# Fitting an antibody to a DUF4176 protein surface

How can a binder cover a surface where acidic side chains lie beside aromatic ones? Nonpolar groups gain from being buried, while a carboxylate taken out of water usually needs a polar partner. An antibody Fv faces both demands on this target, a DUF4176 domain-containing protein from Bacilli.

Target sequence: MEILPIGSVVQLKNGDIKLMILNRAPLYNQDGVIGYFDYSACIYPAGKIEDQVYFFNNENIEKIYFKGYVDDQEKLFQEQYEEKIKNIQYPKFKVENE

Starting antibody: VH: QVQLVQSGAEVKKPGSSVKVSCKASGGTYKEYVFSWVRQAPGQGLEWMGSILTNKGIANYAQKFQGRVTITADESTSTAYMELSSLRSEDTAVYYCARTRIMKDRHWGQGTLVTVSS VL: DIQMTQSPSSVSASVGDRVTITCRASQGIIRRLNWYQQKPGKAPKLLIYAASNLQSGVPSRFSGSGSGTDFTLTISSLQPEDFATYYCQQSFFDLTFGQGTKVEIK

Modelled complex:
Amino acid sequence: MEILPIGSVVQLKNGDIKLMILNRAPLYNQDGVIGYFDYSACIYPAGKIEDQVYFFNNENIEKIYFKGYVDDQEKLFQEQYEEKIKNIQYPKFKVENE
Amino acid sequence: QVQLVQSGAEVKKPGSSVKVSCKASGGTYKEYVFSWVRQAPGQGLEWMGSILTNKGIANYAQKFQGRVTITADESTSTAYMELSSLRSEDTAVYYCARTRIMKDRHWGQGTLVTVSS
Amino acid sequence: DIQMTQSPSSVSASVGDRVTITCRASQGIIRRLNWYQQKPGKAPKLLIYAASNLQSGVPSRFSGSGSGTDFTLTISSLQPEDFATYYCQQSFFDLTFGQGTKVEIK
Repeated sequence: MEILPIGSVVQLKNGDIKLMILNRAPLYNQDGVIGYFDYSACIYPAGKIEDQVYFFNNENIEKIYFKGYVDDQEKLFQEQYEEKIKNIQYPKFKVENE
Repeated sequence: QVQLVQSGAEVKKPGSSVKVSCKASGGTYKEYVFSWVRQAPGQGLEWMGSILTNKGIANYAQKFQGRVTITADESTSTAYMELSSLRSEDTAVYYCARTRIMKDRHWGQGTLVTVSS
Repeated sequence: DIQMTQSPSSVSASVGDRVTITCRASQGIIRRLNWYQQKPGKAPKLLIYAASNLQSGVPSRFSGSGSGTDFTLTISSLQPEDFATYYCQQSFFDLTFGQGTKVEIK
């Protein structure tokens, strides 16, 4: 599974705003249960306003407007990511569609 | 529309256990967190614990650790809360709530548990 | 556990008044703060989630603000149906509720 680099700009299904990816495998606490998502993101182009971020997974992305910067460090991160997720001790949360 | 129906009121003696059920109907059945919150007469709301239903992962408030067990049956969309070693201060209305991840929460009607000798 | 302290414990106000309830967390919770309304004998009803987002079906006279440790629920023009107890609730680490604020109509 290939994840998007930070700085990627996407639009979610059933969404009309652009989001810029900030983190991969962020943690989220739902009522005392901790899980993770593929991404957290801020509003594009305004950026992160206080602590407001959006959480979502690859399957929630409708369109990719820009794929973020990829250097050797990001390539290494992507190579290691699958093993990191395989060993993660938290469940993966899903964003349910209606 | 999601509806949560809890089991009926119970009267228990000190030292016994109670198990309250919470059945959800309507809505999706994929991944939910069930939470249990109680309210003693004239008091505020107090979280007891939560469970991620399809994975059985539970977390409990420190106050109740060791006395509360929260379980879920995904096939029937039902959560359970069992509180053991009951004492008079456990007299309360016990509420369940079901929450979609990052989304809406729906509450059950409450279950009165009275602990008296 | 994160402690949630509400102020005031009660308020008596007239229809049309602006009512403000505050909630303070013992440590930072970013914006992971909900507000509930509860009437006697009823389950709590979610009003505001993530500090400032109005739950669907909740009148626009309710609003929330704040981040970090200090949060506010505002009722811009109190209505007779707003007689209730209001609770803040954090969901940053686990779940804890404030002690409640009782709003009484004069």

Binder residues are marked VH or VL and numbered sequentially along each chain, not by an antibody scheme. All structures and outcomes here come from computer prediction, with nothing measured in a laboratory. Each variant is compared with the template, the best design up to that point.

## The VH CDR3 loop

What happens when VH R100L replaces arginine with leucine? Predicted binding is reduced. VH Arg100 forms a salt bridge with target Glu98, which an uncharged leucine cannot do. That loss is a plausible cause, although the variant's pose is too uncertain to show it.

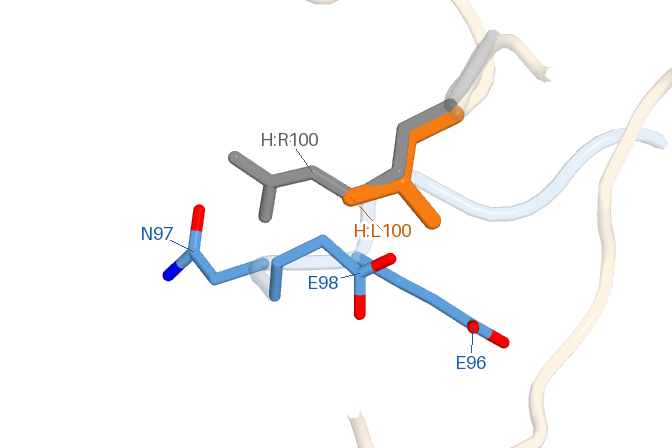
VH R100L is shown near target Glu96, Asn97 and Glu98, with the old side chain gray, the new one orange and target residues blue. Only one of the repeated predictions is pictured each time, with dashes for its possible hydrogen bonds; the discussion ignores those that don't recur across predictions.

How does the neighboring mutation VH I101K fare? It comes out far behind in the prediction. VH Ile101 rests against target Gln30 and Phe93. The variant cannot be placed reliably, but lysine probably brings a charge into a spot better suited to hydrocarbon.

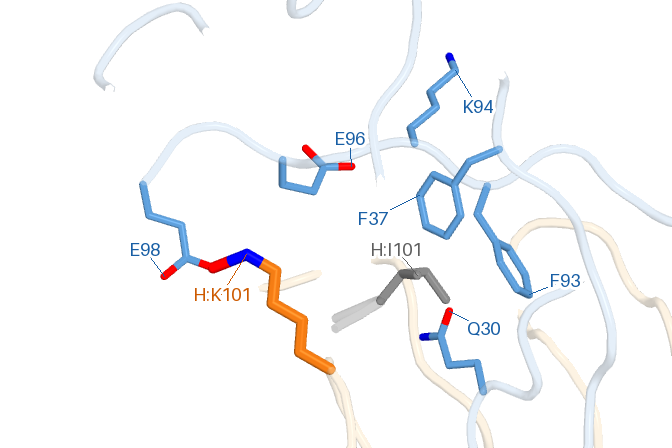
VH I101K appears with target Gln30, Phe37, Phe93, Lys94, Glu96 and Glu98.

## Around the target's Asp31 turn

What does VL L95V do in CDR3? This variant is predicted to bind better and becomes the template. Like leucine, VL Val95 lies against target Asp31, in a turn between two strands. Elsewhere, VH Met102 gains contact with target Val95 and VL Arg31 engages target Glu50 more fully, while VH Ser35 and VL Phe93 lose hydrogen bonds. The shorter side chain may let the whole interface settle differently.

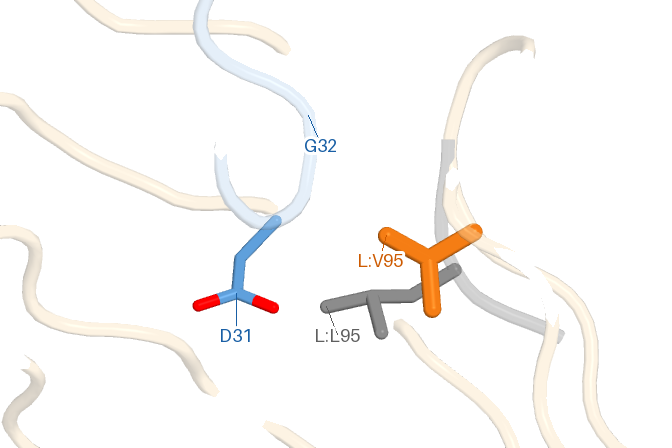
VL L95V is drawn beside target Asp31 and Gly32.

Next door, what is the effect of VL D94Y? Predicted binding is improved, and the mutation is kept. The backbone hydrogen bond to target Asn29 persists, and the tyrosine now covers target Gly32 and Ile34. Either this added packing or the removal of a negative charge near an acidic target could account for the gain.

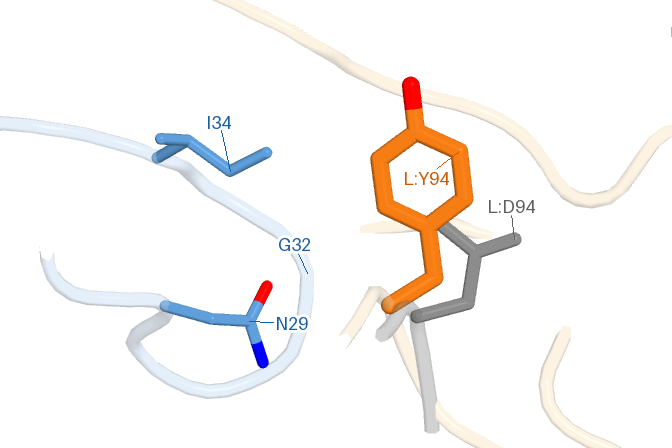
VL D94Y is shown with target Asn29, Gly32 and Ile34.

What if VL Y94H puts histidine there? Predicted binding is about unchanged, so tyrosine stays. Histidine keeps the backbone bond to target Asn29 but gives up the packing against Gly32 and Ile34. This suggests that removing aspartate matters more than tyrosine's particular contacts, though a regained bond from VL Phe92 to target Asn29 may compensate.

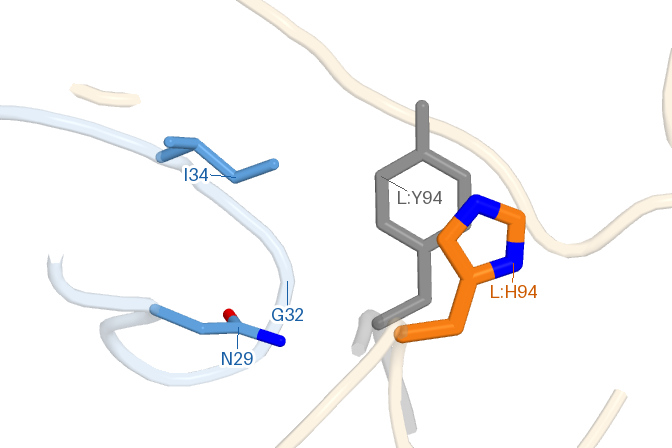
VL Y94H appears beside target Asn29, Gly32 and Ile34.

How does VH T99I, in CDR3, compare? It comes out ahead in the prediction and joins the template. Threonine hydrogen-bonds to target Asp31, whereas isoleucine fits against both Gln30 and Asp31. The bond may be dispensable because VH Arg105 still supplies the carboxylate with a charged partner.

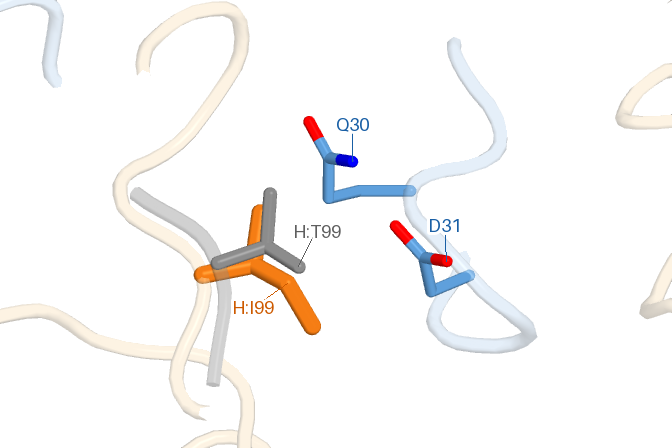
VH T99I is drawn with target Gln30 and Asp31.

## VH CDR1 and the surrounding loops

Does VH T28N, in CDR1, make a difference? The prediction is essentially level, and the template stands. Neither small polar residue makes lasting contact with the target, so the exchange probably has little to disturb.

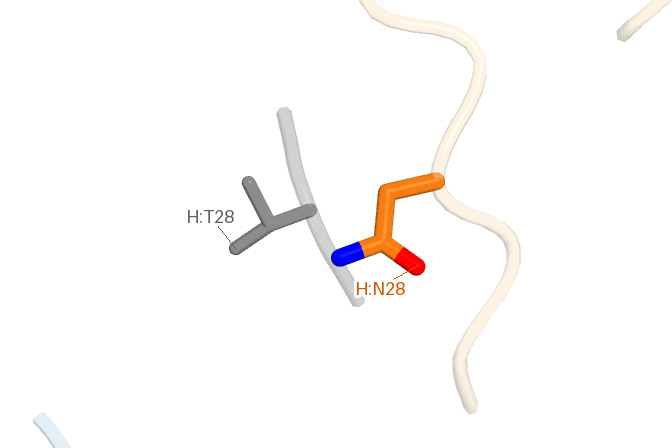
VH T28N is shown with the old binder laid onto the new pose and no target residue close enough to draw.

What comes of pairing VH E31Y in CDR1 with VH S50E in CDR2? The variant is expected to be a much weaker binder. In the template, VH Glu31 hydrogen-bonds to the backbone of target Lys94, and VH Ser50 to that of target Asp31. A glutamate beside that aspartate could crowd and repel it, but with no dependable pose and both mutations made together, neither can be singled out.

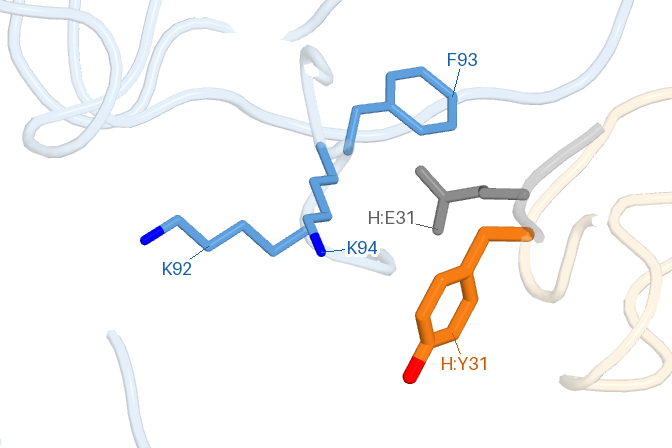
VH E31Y appears near target Lys92, Phe93 and Lys94, with the variant laid onto the earlier design's pose.

What follows when VL F93Y adds a hydroxyl in CDR3? Predicted binding hardly moves, and phenylalanine is retained. Both rings lean on target Ile34, so the hydroxyl seems to add little to this nonpolar contact.

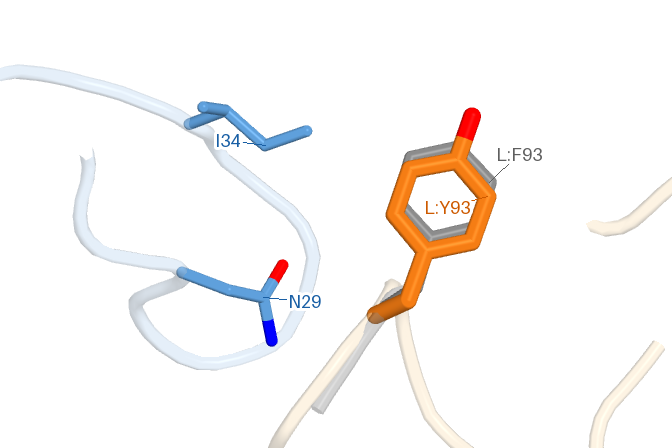
VL F93Y is shown beside target Asn29 and Ile34.

And VH S35N, at the end of CDR1? This variant is predicted to bind worse. Serine and asparagine both only graze target Asp31. VL Tyr94 loses contact with target Gly32, but VH Ser50 gains it, and VH Arg100 adds a salt bridge to target Glu96. These mixed shifts do not explain the decline.

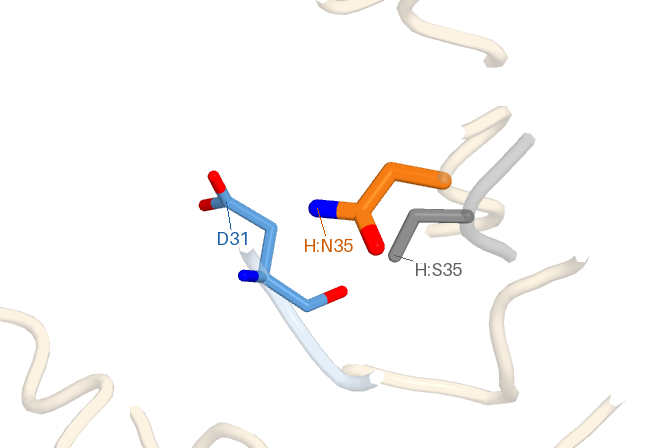
VH S35N is drawn with target Asp31.

## The target's acidic tail and the CDR2 loops

Where does VH R100I, in CDR3, leave the design? It falls behind in the prediction. The salt bridge to target Glu98 disappears, and isoleucine finds no stable contact in its place. New contacts elsewhere with target Asp31 apparently do not compensate. Together with the leucine result, this points to a role for arginine's charge and reach.

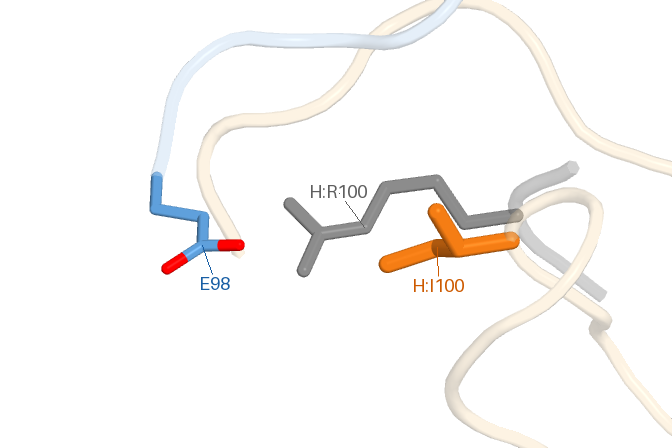
VH R100I appears with target Glu98.

How does the design respond to VL N53V in CDR2? Predicted binding is much the same, and the mutation is not adopted. Neither the amide nor the nonpolar valine touches the target consistently. Contacts from VL Arg32 to target Tyr28 and from VL Ser67 to target Asp51 drop out without evident cost.

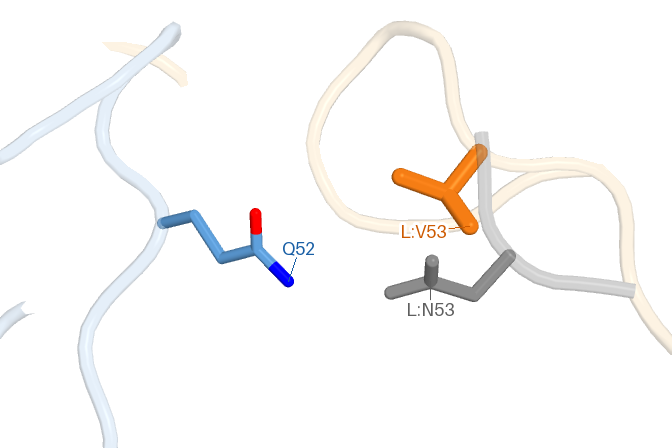
VL N53V is shown near target Gln52.

What about VH I51T, in the other CDR2? It roughly ties with the template in the prediction, so isoleucine remains. Either residue merely brushes target Val33, which may be why the added polarity matters so little.

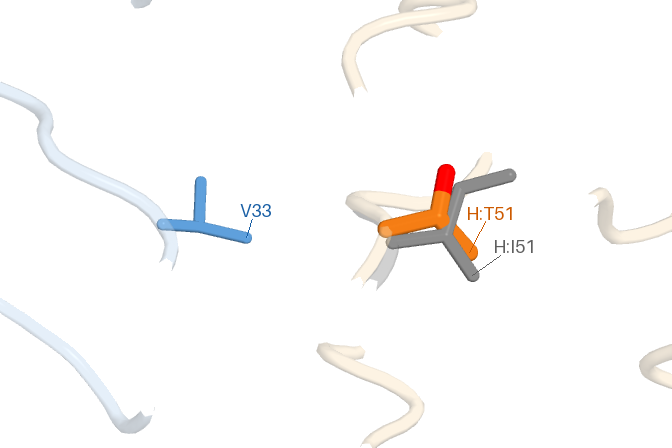
VH I51T is drawn beside target Val33.

## The CDR3 loops at the center of the interface

What does an aromatic ring do when introduced by VH I99F? Predicted binding is sharply reduced. Phenylalanine still meets target Gln30 and Asp31, but the salt bridges from VH Arg100 to target Glu98 and from VH Arg105 to target Asp31 are lost. Isoleucine seems to fill this space better than threonine, while the bulkier ring may push the loop out of position.

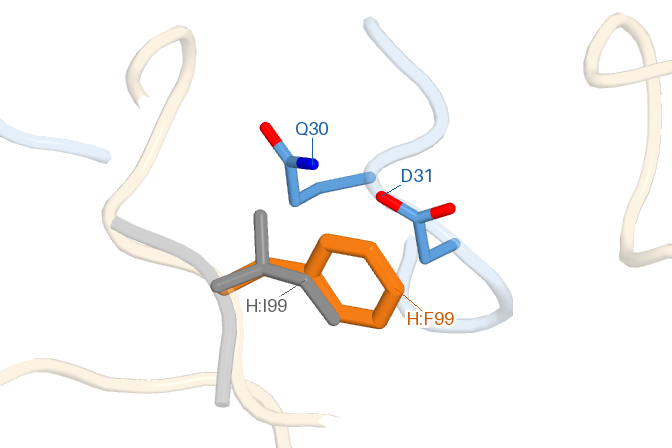
VH I99F appears with target Gln30 and Asp31.

How does VL V95K turn out? The variant is predicted to bind far worse. VL Val95 sits against target Asp31, so lysine might seem a natural partner, yet no trustworthy pose emerges. Since valine also outperforms leucine, the likeliest reading is that there is little room for a long side chain, even one of complementary charge.

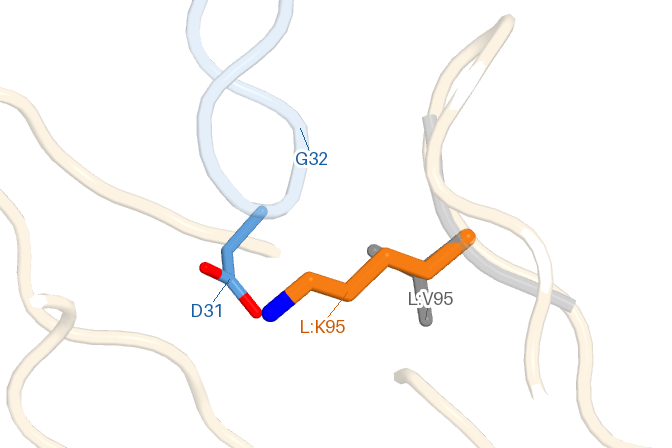
VL V95K is shown near target Asp31 and Gly32, with the variant laid onto the earlier design's pose.

What results from combining VH M102L with VL F92Y? This variant is expected to be a stronger binder and becomes the template. Like methionine, VH Leu102 nestles among target Tyr28, Phe37, Phe55 and Val95, with its backbone bonded to target Gln30. VL Tyr92 makes a backbone hydrogen bond to target Asn29, which phenylalanine only skims in the preceding template. The less flexible leucine or a better seated VL loop could be responsible, but the pair does not separate them.

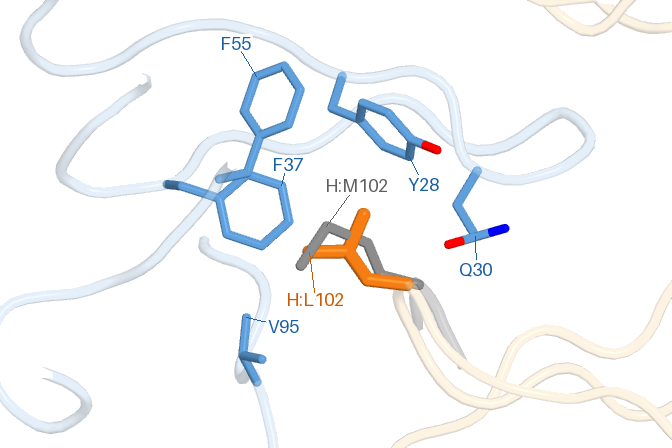
VH M102L is drawn among target Tyr28, Gln30, Phe37, Phe55 and Val95.

How do VH K103Y and VL Q89N perform together? They come out behind in the prediction and are dropped. VH Lys103 lies along target Glu98 and forms a salt bridge with it, whereas tyrosine just reaches target Val95. Shortening VL Gln89 removes its faint contact with target Asp31. The lost charge pair is a reasonable suspect, although neither mutation is tested alone.

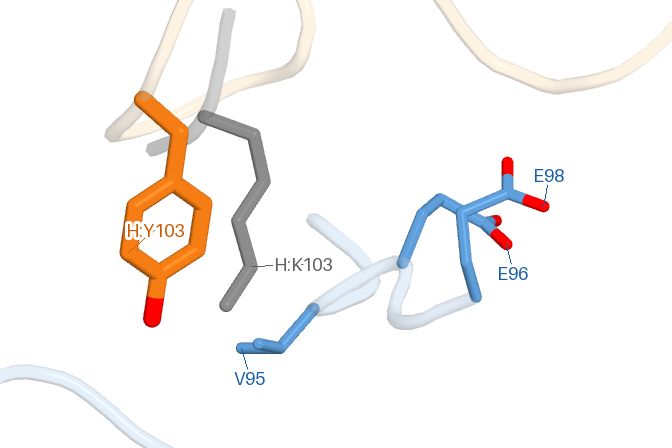
VH K103Y appears near target Val95, Glu96 and Glu98.

## The whole interface

The best design overall carries VH T99I and M102L with VL F92Y, D94Y and L95V. It is predicted to bind far better than the starting antibody, and its interface is modelled with confidence.

Final antibody: VH: QVQLVQSGAEVKKPGSSVKVSCKASGGTYKEYVFSWVRQAPGQGLEWMGSILTNKGIANYAQKFQGRVTITADESTSTAYMELSSLRSEDTAVYYCARIRILKDRHWGQGTLVTVSS VL: DIQMTQSPSSVSASVGDRVTITCRASQGIIRRLNWYQQKPGKAPKLLIYAASNLQSGVPSRFSGSGSGTDFTLTISSLQPEDFATYYCQQSYFYVTFGQGTKVEIK

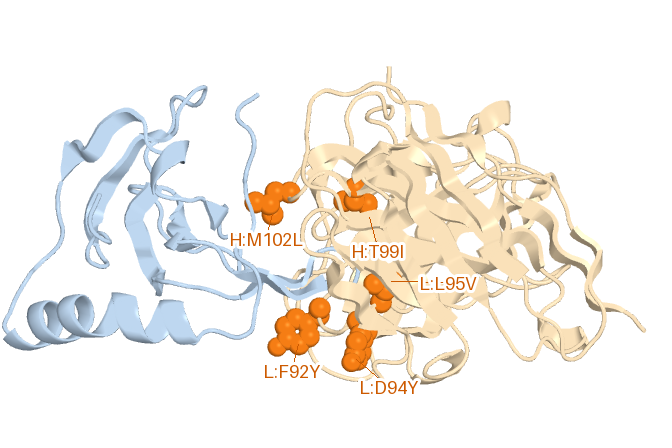
The final complex shows the target in pale blue and the binder in pale orange, with side chains that differ from the start as orange spheres.

Around the target's Asp31 turn, the predictions favor compact, branched side chains: isoleucine at VH 99 and valine at VL 95, with VH Arg105 balancing the carboxylate. The target's aromatic patch of Tyr28, Phe37, Phe55 and Phe93 is met by aliphatic VH Ile101 and Leu102. VL CDR3 holds target Asn29 through backbone hydrogen bonds, and at VL 94 tyrosine or histidine is preferred to aspartate.

Toward the acidic edges, the favored design keeps positive charge, with VH Arg100 and Lys103 facing target Glu98 and VL Arg31, which is never varied, facing target Glu50. The substitutions tried at VH 28, VH 51, VL 53 and VL 93 make little predicted difference.

The predictions argue against lysine at VH 101 or VL 95, phenylalanine at VH 99, asparagine at VH 35 and aliphatic replacements for VH Arg100. They also disfavor VH E31Y with S50E, and VH K103Y with VL Q89N, as pairs. Overall, they favor closely fitted nonpolar side chains at the center that leave the surrounding salt bridges intact.